# Mutating a minibinder against a DinB family protein

A phenylalanine projected from a helix of the target, a DinB family protein from a Candidatus Bathyarchaeota archaeon, and lay against the strands of an 86-residue minibinder. Nobody measured binding here, and every structure and outcome was computed.

Target: MSLLKDFAEYIFSRVTQTAEEITPDELDWKLVEEANSIHWILTHLTKIAYLLIPQVITETYNTAGWDDHYEEEPHSLAELRSDLKAARKNVLSLLGGLSEDDLNREIMIWGKMRPLKEPVFALLGELMHHNGQIAMLRGIKKRSL

Starting binder: MKEMFIFGILGKDYVFLAEASSEDGKFEVEEKILSFEEFKKEFPELVEEVKEYNADVIILKPKDENEVDYDEEITLEELYEKLEKS

Co-folded model of the target and the binder:
């Protein structure tokens, strides 16, 4: 099993668990007025998983342009959970259909030619980073007066 | 039989690293959130790991202070040099 597919399974297991654990009262809470809410971070994370990673794997960003409008409309917690589950299934299925040669095929993305596996790994890493941000905020809220 | 990916983010006052590796079928993931001083101390070992595994490395620099909009990629060496100046 490729390293990329193992990493994807690990990350999706973590982010879907986080989405299930978030409660409605946590969603719109902000540490300070200028900070991003958990709702915003979860929405952003979901866009990456649901739209951006599939577009990289299928290279549709290159032929049709990026579809990144997910954050332009509100999403309920239930919708975010559902979209993350769909993203998990879709991304793992797409990765499962790729050979090592496919993963090493060079694509033009972010200003240079690079193996397909690199931008997919980076976007999965962004999910990991945002999941950590949510975990931090949840911990702070739990301890707030 | 050895593979490693390293993804990094240069944050406002920290470096985020996600390190995924596979060696002889054993998958491992390590997440690190490092102060700039901690990163500088770990840099020599990180360079050796990249060489040993011939790792794929991507480090992103946020476009603005909100850290969720990335516009620029930097090398591991460029990150170290940037942090030495600050």
């Amino acid at each position: 099993m490729s390293l990329l597919k193992d990493f994807a399974e690990y990350i999706f297991s973590r982010v879907t668990q986080t989405a299930e654990e978030i409660t409605p009262d946590e969603l719109d809470w902000k540490l300070v007025e200028e900070a991003n809410s958990i709702h915003w971070i979860l929405t952003h994370l979901t866009k990456i998983a649901y739209l951006l990673i599939p577009q990289v794997i299928t290279e549709t960003y290159n032929t049709a342009g990026w579809d990144d409008h997910y954050e332009e409309e509100p999403h309920s917690l239930a919708e975010l959970r559902s979209d993350l589950k769909a993203a998990r299934k879709n991304v793992l299925s797409l990765l499962g259909g790729l050979s090592e040669d496919d993963l090493n095929r060079e694509i033009m993305i972010w200003g240079k030619m690079r193996p397909l596996k690199e931008p997919v790994f980076a976007l999965l890493g962004e999910l990991m980073h945002h999941n950590g941000q949510i975990a931090m905020l949840r911990g702070i809220k739990k301890r707030s007066l | 039989m050895k593979e490693m990916f390293i993804f990094g983010i240069l944050g406002k006052d920290y470096v985020f690293l996600a390190e995924a590796s596979s060696e002889d079928g054993k998958f491992e993931v390590e997440e690190k959130i490092l102060s700039f001083e901690e990163f500088k101390k770990e840099f020599p070992e990180l360079v050796e790991e990249v060489k040993e595994y011939n790792a794929d490395v991507i480090i992103l620099k946020p476009k603005d202070e909100n850290e969720v909009d990335y516009d620029e990629e930097i090398t591991l060496e460029e990150l170290y040099e940037k942090l030495e100046k600050s």

Each mutant was compared with its parent, the best design up to that point. All mutations were in the binder.

## Methionine in place of Ile6, tyrosine in place of Phe27

Ile6 on strand 1 grazed target Phe121, while Phe27 on strand 3 lay against target Leu3, Asp6, Phe7 and Tyr10. Computed binding went down sharply. Tyr27 kept only target Asp6, suggesting that its hydroxyl suited this largely nonpolar patch poorly.

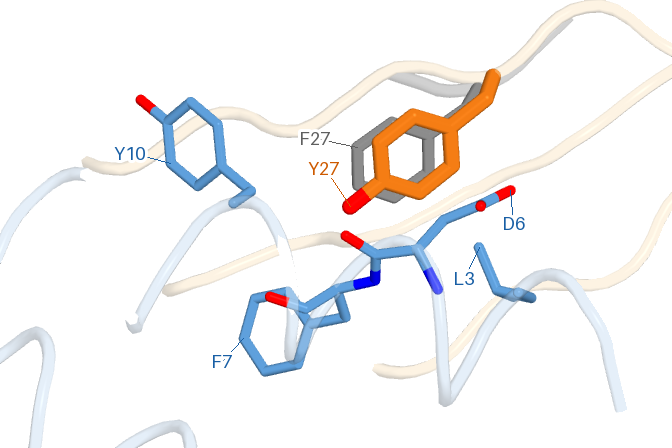
Tyrosine (orange) in place of Phe27 (gray), with target Leu3, Asp6, Phe7 and Tyr10 (blue). In every panel, a dashed line is a polar contact in that particular model; the description keeps to bonds found in a majority of the models.

## Leucine in place of Phe7 and Phe27, tyrosine in place of Ser21

Binder Phe7 on strand 1 spanned target Phe121, Ala122, Gly125 and Glu126. Ser21 skimmed target Leu3, part of Phe27's patch. The mutant was predicted to bind far worse. Leu7 missed target Glu126 and Leu27 missed target Leu3 and Phe7, probably because leucine covers less surface than a ring.

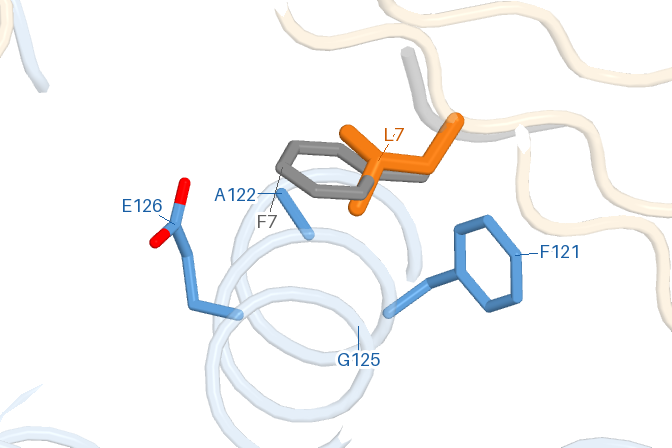
Leucine in place of Phe7, with target Phe121, Ala122, Gly125 and Glu126.

## Leucine in place of Glu3, tyrosine in place of Phe16 and Phe27

Glu3 on strand 1 shared target Leu3 with Phe27, and Phe16 on strand 2 met target Met128 and His129. These mutations were predicted to impair binding severely. No reliable binding arrangement emerged, so contacts could not explain why.

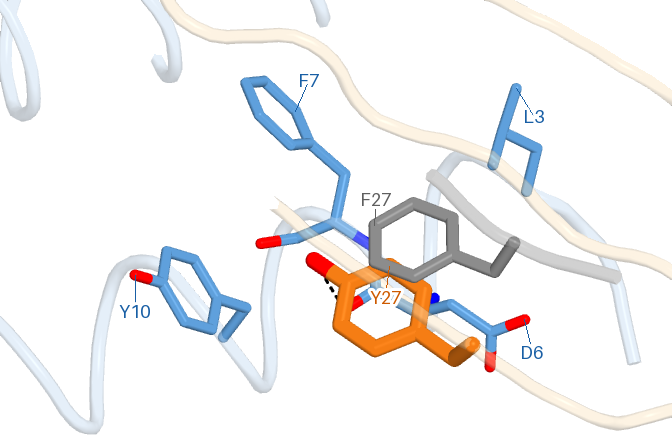
Tyrosine in place of Phe27, with target Leu3, Asp6, Phe7 and Tyr10.

## Isoleucine in place of Glu19, glutamine in place of Ser22, serine in place of Asp56

On strand 2, Glu19 had no lasting target contact and Ser22 touched target Leu3. Asp56 on strand 4 paired with target Lys117 but sat near target Glu118. Computed binding went up, and this mutant became the parent.

Gln22 hydrogen-bonded to the target's Asp6 and Met1 backbone. Ser56 hydrogen-bonded to target Glu118, while binder Glu3 took over the Lys117 salt bridge. Both glutamine's reach and relief of acid-to-acid repulsion may have helped.

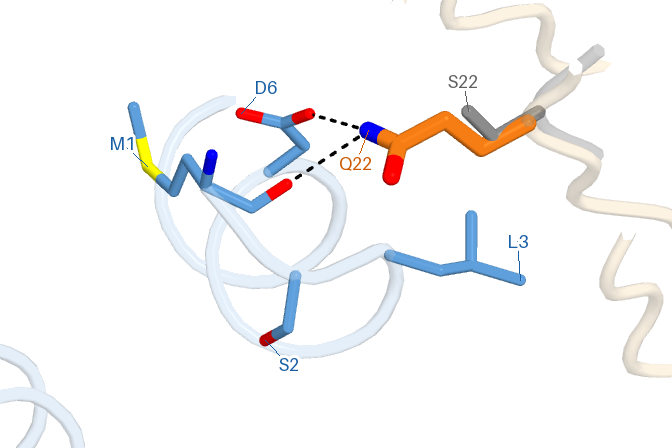
Glutamine in place of Ser22, with target Met1, Leu3 and Asp6.

## Methionine in place of Phe5, lysine in place of Ala20, proline in place of Ser21

Phe5 on strand 1 covered target Leu3, Lys117 and Phe121. On strand 2, Ala20 faced target Phe7 and Phe121, and Ser21 brushed target Leu3. The result was a much poorer predicted binder that could not be placed reliably. A buried charge or a strand disrupted by proline was a plausible cause.

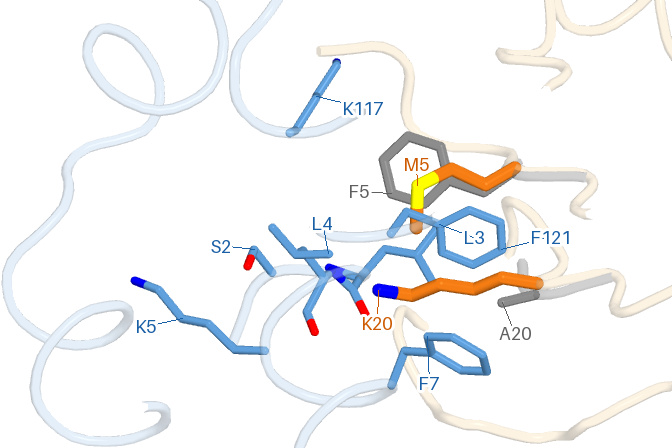
Methionine in place of Phe5 and lysine in place of Ala20, overlaid on the parent's pose, with target Leu3, Phe7, Lys117 and Phe121.

## Proline in place of Glu3, aspartate in place of Phe5, glutamine in place of Glu67

Glu3 and Phe5 both met target Leu3 and Lys117, while loop residue Glu67 grazed target His129 and His130. The mutant was predicted to bind worse. Neither Pro3 nor Asp5 engaged target Lys117, and aspartate's charge probably sat badly against target Leu3 and Phe121.

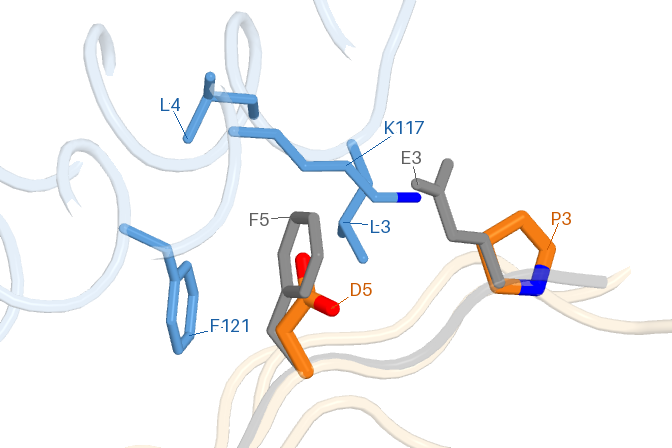
Aspartate in place of Phe5 and proline in place of Glu3, with target Leu3, Lys117 and Phe121.

## Tyrosine in place of Phe27, isoleucine in place of Glu67

Phe27 stretched from target Leu3 to Tyr10, whereas Glu67 hardly engaged the target. Computed binding went down. Ile67 gained target Trp110, Ala122, Leu123 and Glu126. Tyr27 hydrogen-bonded to the target backbone but left target Tyr10, and Gln22 lost its hydrogen bonds. Those losses apparently outweighed the gains.

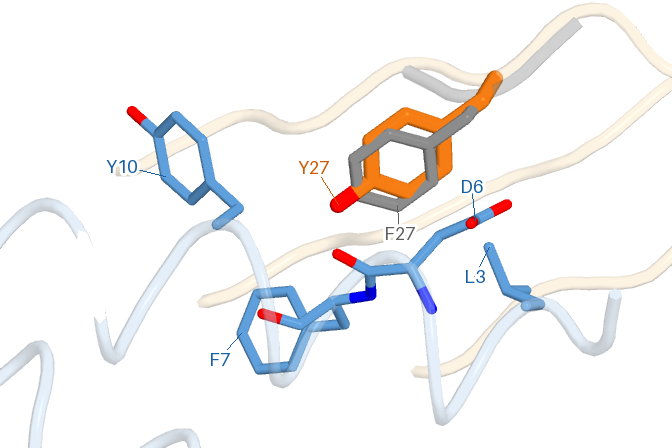
Tyrosine in place of Phe27, with target Leu3, Asp6, Phe7 and Tyr10.

## Histidine in place of Phe16, tryptophan in place of Ala20, arginine in place of Gln22

Phe16 touched target Met128 and His129, Ala20 faced target Phe7 and Phe121, and Gln22 bonded to target Met1 and Asp6. The mutant was predicted to bind much worse. Trp20 added contacts and Arg22 paired with target Asp6, but binder Glu3 lost its salt bridge and binder Tyr14 its bond to target His129. Tryptophan's bulk may have shifted the sheet.

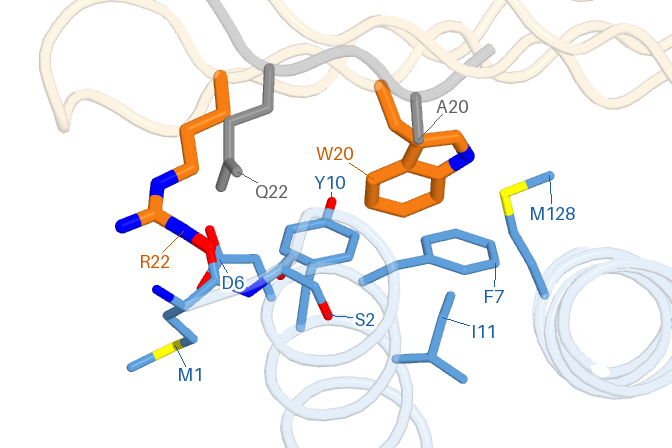
Arginine in place of Gln22 and tryptophan in place of Ala20, with target Met1, Asp6, Phe7 and Tyr10.

## Glutamate in place of Ala18, methionine in place of Leu60, arginine in place of Asn66

Ala18 on strand 2 skimmed target Phe7, Phe121 and Met128. Leu60 on strand 4 just reached target Glu126, and loop residue Asn66 brushed target Asn36. Computed binding was essentially unchanged, so the parent stayed. Glu18 met target Phe7 and Met128, Met60 reached target Trp110, and Arg66's backbone bonded to target Gln133. Placing an acid against nonpolar residues perhaps offset these gains.

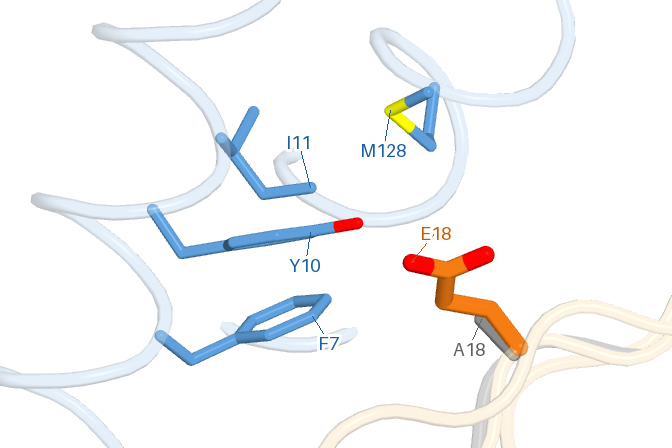
Glutamate in place of Ala18, with target Phe7, Tyr10, Ile11 and Met128.

## Leucine in place of Glu3 and Phe27, isoleucine in place of Ala20

Glu3 paired with target Lys117, while Ala20 and Phe27 shared target Phe7. This combination was predicted to impair binding. Leu3 could not form the binder's salt bridge, and Leu27 again missed target Leu3 and Phe7. Ile20 touched both, seemingly without making up the loss.

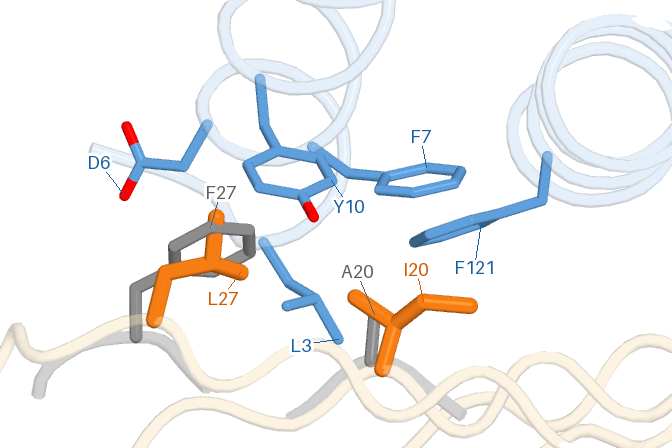
Leucine in place of Phe27 and isoleucine in place of Ala20, with target Leu3, Phe7, Tyr10 and Phe121.

## Valine in place of Phe7, methionine in place of Glu73

Binder Phe7 reached from target Phe121 to Glu126, and loop residue Glu73 paired with target Arg114. The mutant was a poorer predicted binder. Val7 fell short of target Glu126, while Met73 traded the salt bridge for packing against target Trp110 and Arg114. Either loss could have mattered.

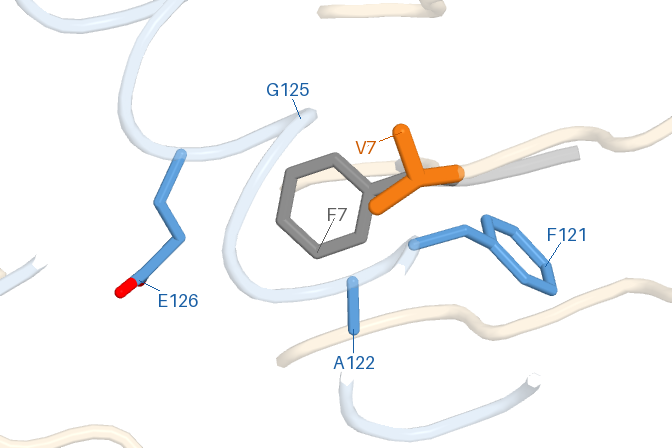
Valine in place of Phe7, with target Phe121, Ala122, Gly125 and Glu126.

## Aspartate in place of Phe5, tyrosine in place of Ile9, methionine in place of Ile58

Phe5 covered target Leu3, Lys117 and Phe121, Ile9 on strand 1 touched target His129, and Ile58 on strand 4 met target Glu118 and Ala122. Computed binding went down steeply. Tyr9 added target Glu126 and Met58 added target Trp110, but binder Glu3 lost its contacts. Aspartate on a nonpolar surface was again a suspect.

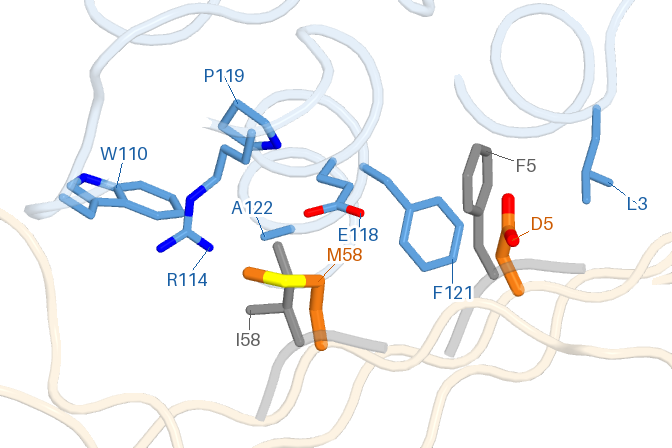
Methionine in place of Ile58 and aspartate in place of Phe5, with target Leu3, Trp110, Glu118 and Phe121.

## Alanine in place of Phe5, arginine in place of Glu31 and Glu73

Phe5 lay on target Leu3, Lys117 and Phe121, Glu31 on strand 3 touched target Met128, and Glu73 paired with target Arg114. The mutant was predicted to bind worse. Arg73 found target Glu126, but Ala5 kept only target Phe121, and Arg31 sat near target Arg14. Lost packing and charge repulsion were likely costs.

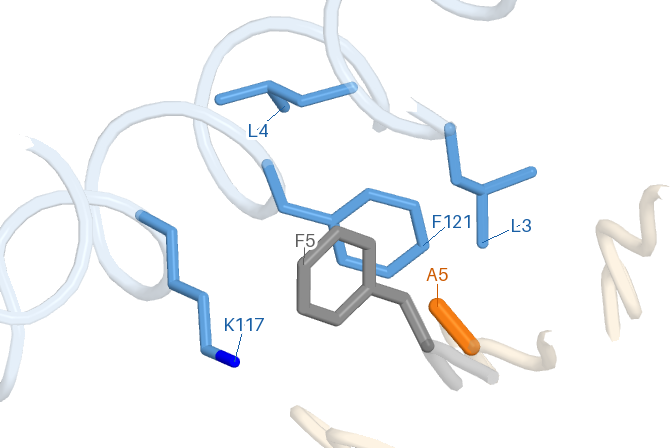
Alanine in place of Phe5, with target Leu3, Leu4, Lys117 and Phe121.

## Phenylalanine in place of Leu60, leucine in place of Ile74

Leu60 grazed target Glu126, and loop residue Ile74 had no persistent target contact. The pair was predicted to improve binding and was carried forward. Phe60 settled against target Trp110, while Leu74 stayed off the interface. Aromatic packing was the likelier explanation, although neither mutation was tried alone.

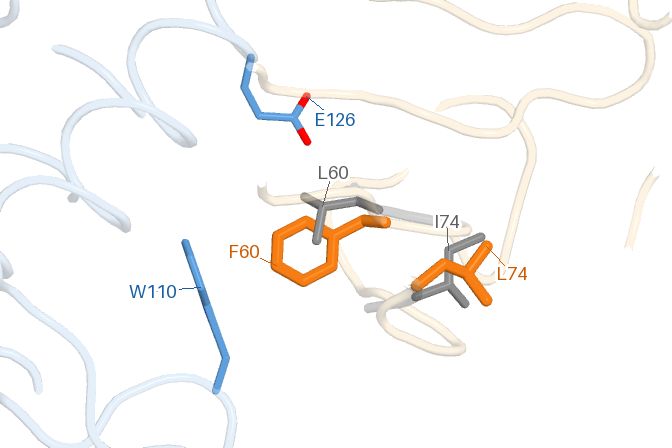
Phenylalanine in place of Leu60 and leucine in place of Ile74, with target Trp110 and Glu126.

## Tyrosine in place of Gly11, histidine in place of Phe36, glutamine in place of Asn66

Neither Gly11 in a loop nor Phe36 in helix 1 consistently touched the target. Asn66 hydrogen-bonded to target Gln133 in this parent. The mutant was a better predicted binder and became the new parent.

Tyr11 took over the hydrogen bond to target His129 from binder Tyr14, and His36 stayed clear. Gln66 bonded to target Asn36 and Gln133, nestled against target Trp40 and Ile41, and made backbone hydrogen bonds to target His44 and His130. Longer polar side chains probably anchored both loops.

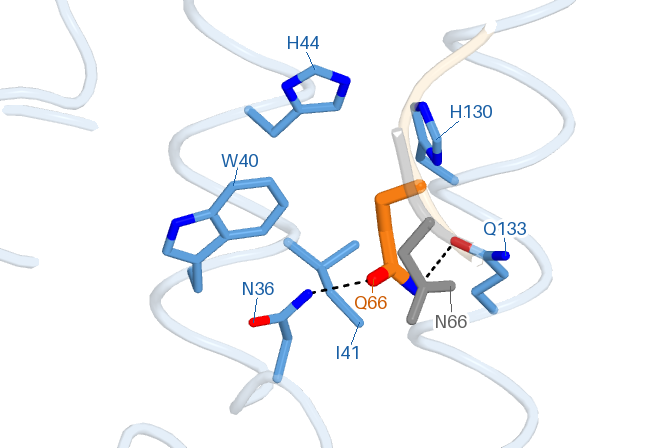
Glutamine in place of Asn66, with target Asn36, Trp40, His44, His130 and Gln133.

## Leucine in place of Ile9, tyrosine in place of Phe16, tryptophan in place of Glu31

Ile9 and Phe16 rested on target His129, and Glu31 on target Met128. These mutations were predicted to impair binding greatly. Tyr16 bonded to the target backbone at Gly125 and His129, and Trp31 kept target Met128. However, Leu9 made only faint contact and Gln66 lost target Asn36, so added bulk may have nudged the binder out of position.

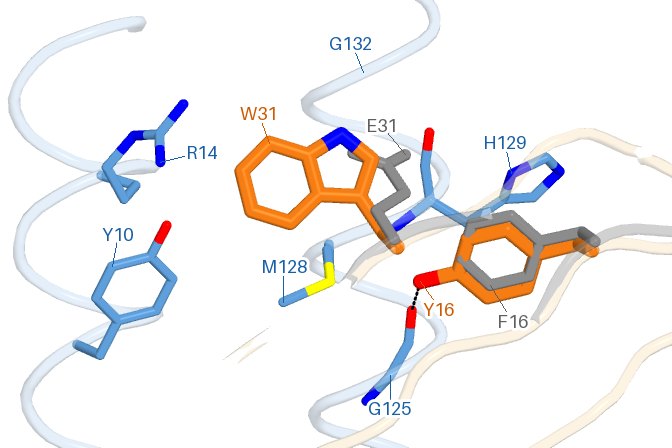
Tyrosine in place of Phe16 and tryptophan in place of Glu31, with target Gly125, Met128 and His129.

## The overall best design

The best design carried Tyr11, Ile19, Gln22, His36, Ser56, Phe60, Gln66 and Leu74. It was predicted to bind far better than the start, with a confidently modelled interface.

Final binder: MKEMFIFGILYKDYVFLAIASQEDGKFEVEEKILSHEEFKKEFPELVEEVKEYNASVIIFKPKDEQEVDYDEELTLEELYEKLEKS

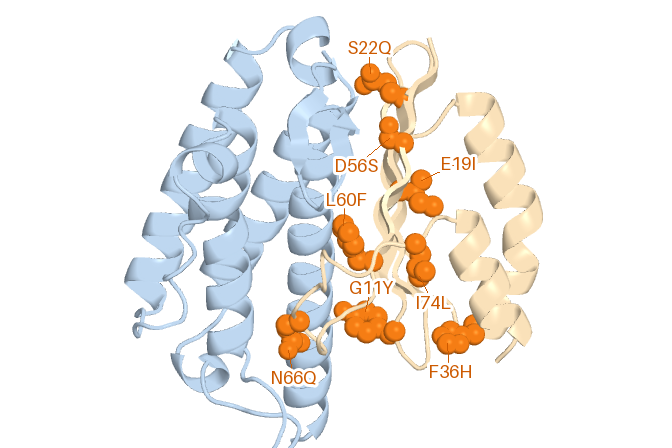
The final complex, with the target pale blue, the binder pale orange and mutated side chains as orange spheres.

## What this target wanted

Mutations always came in groups, so preferences at single positions remained inferences. The predictions favored a nonpolar sheet face, with phenylalanine at binder positions 5, 7 and 27 and a small Ala20, together covering target Leu3, Phe7, Tyr10 and Phe121. They also favored keeping binder Ile9 and Phe16 against target His129.

Around that core, they favored an aromatic ring at 60 for target Trp110, tyrosine at 11 for target His129, and glutamines at 22 and 66 for target Asp6 and Gln133, respectively. Neutral serine at 56 suited target Glu118, while glutamates at 3 and 73 complemented target Lys117, Lys112 and Arg114.

The predictions disfavored combinations that shrank the core phenylalanines, added hydroxyls at 16 or 27, put charge at 5 or bulk at 20, or introduced proline into a strand. Extra contacts alone did not guarantee better computed binding, especially when existing ones were lost.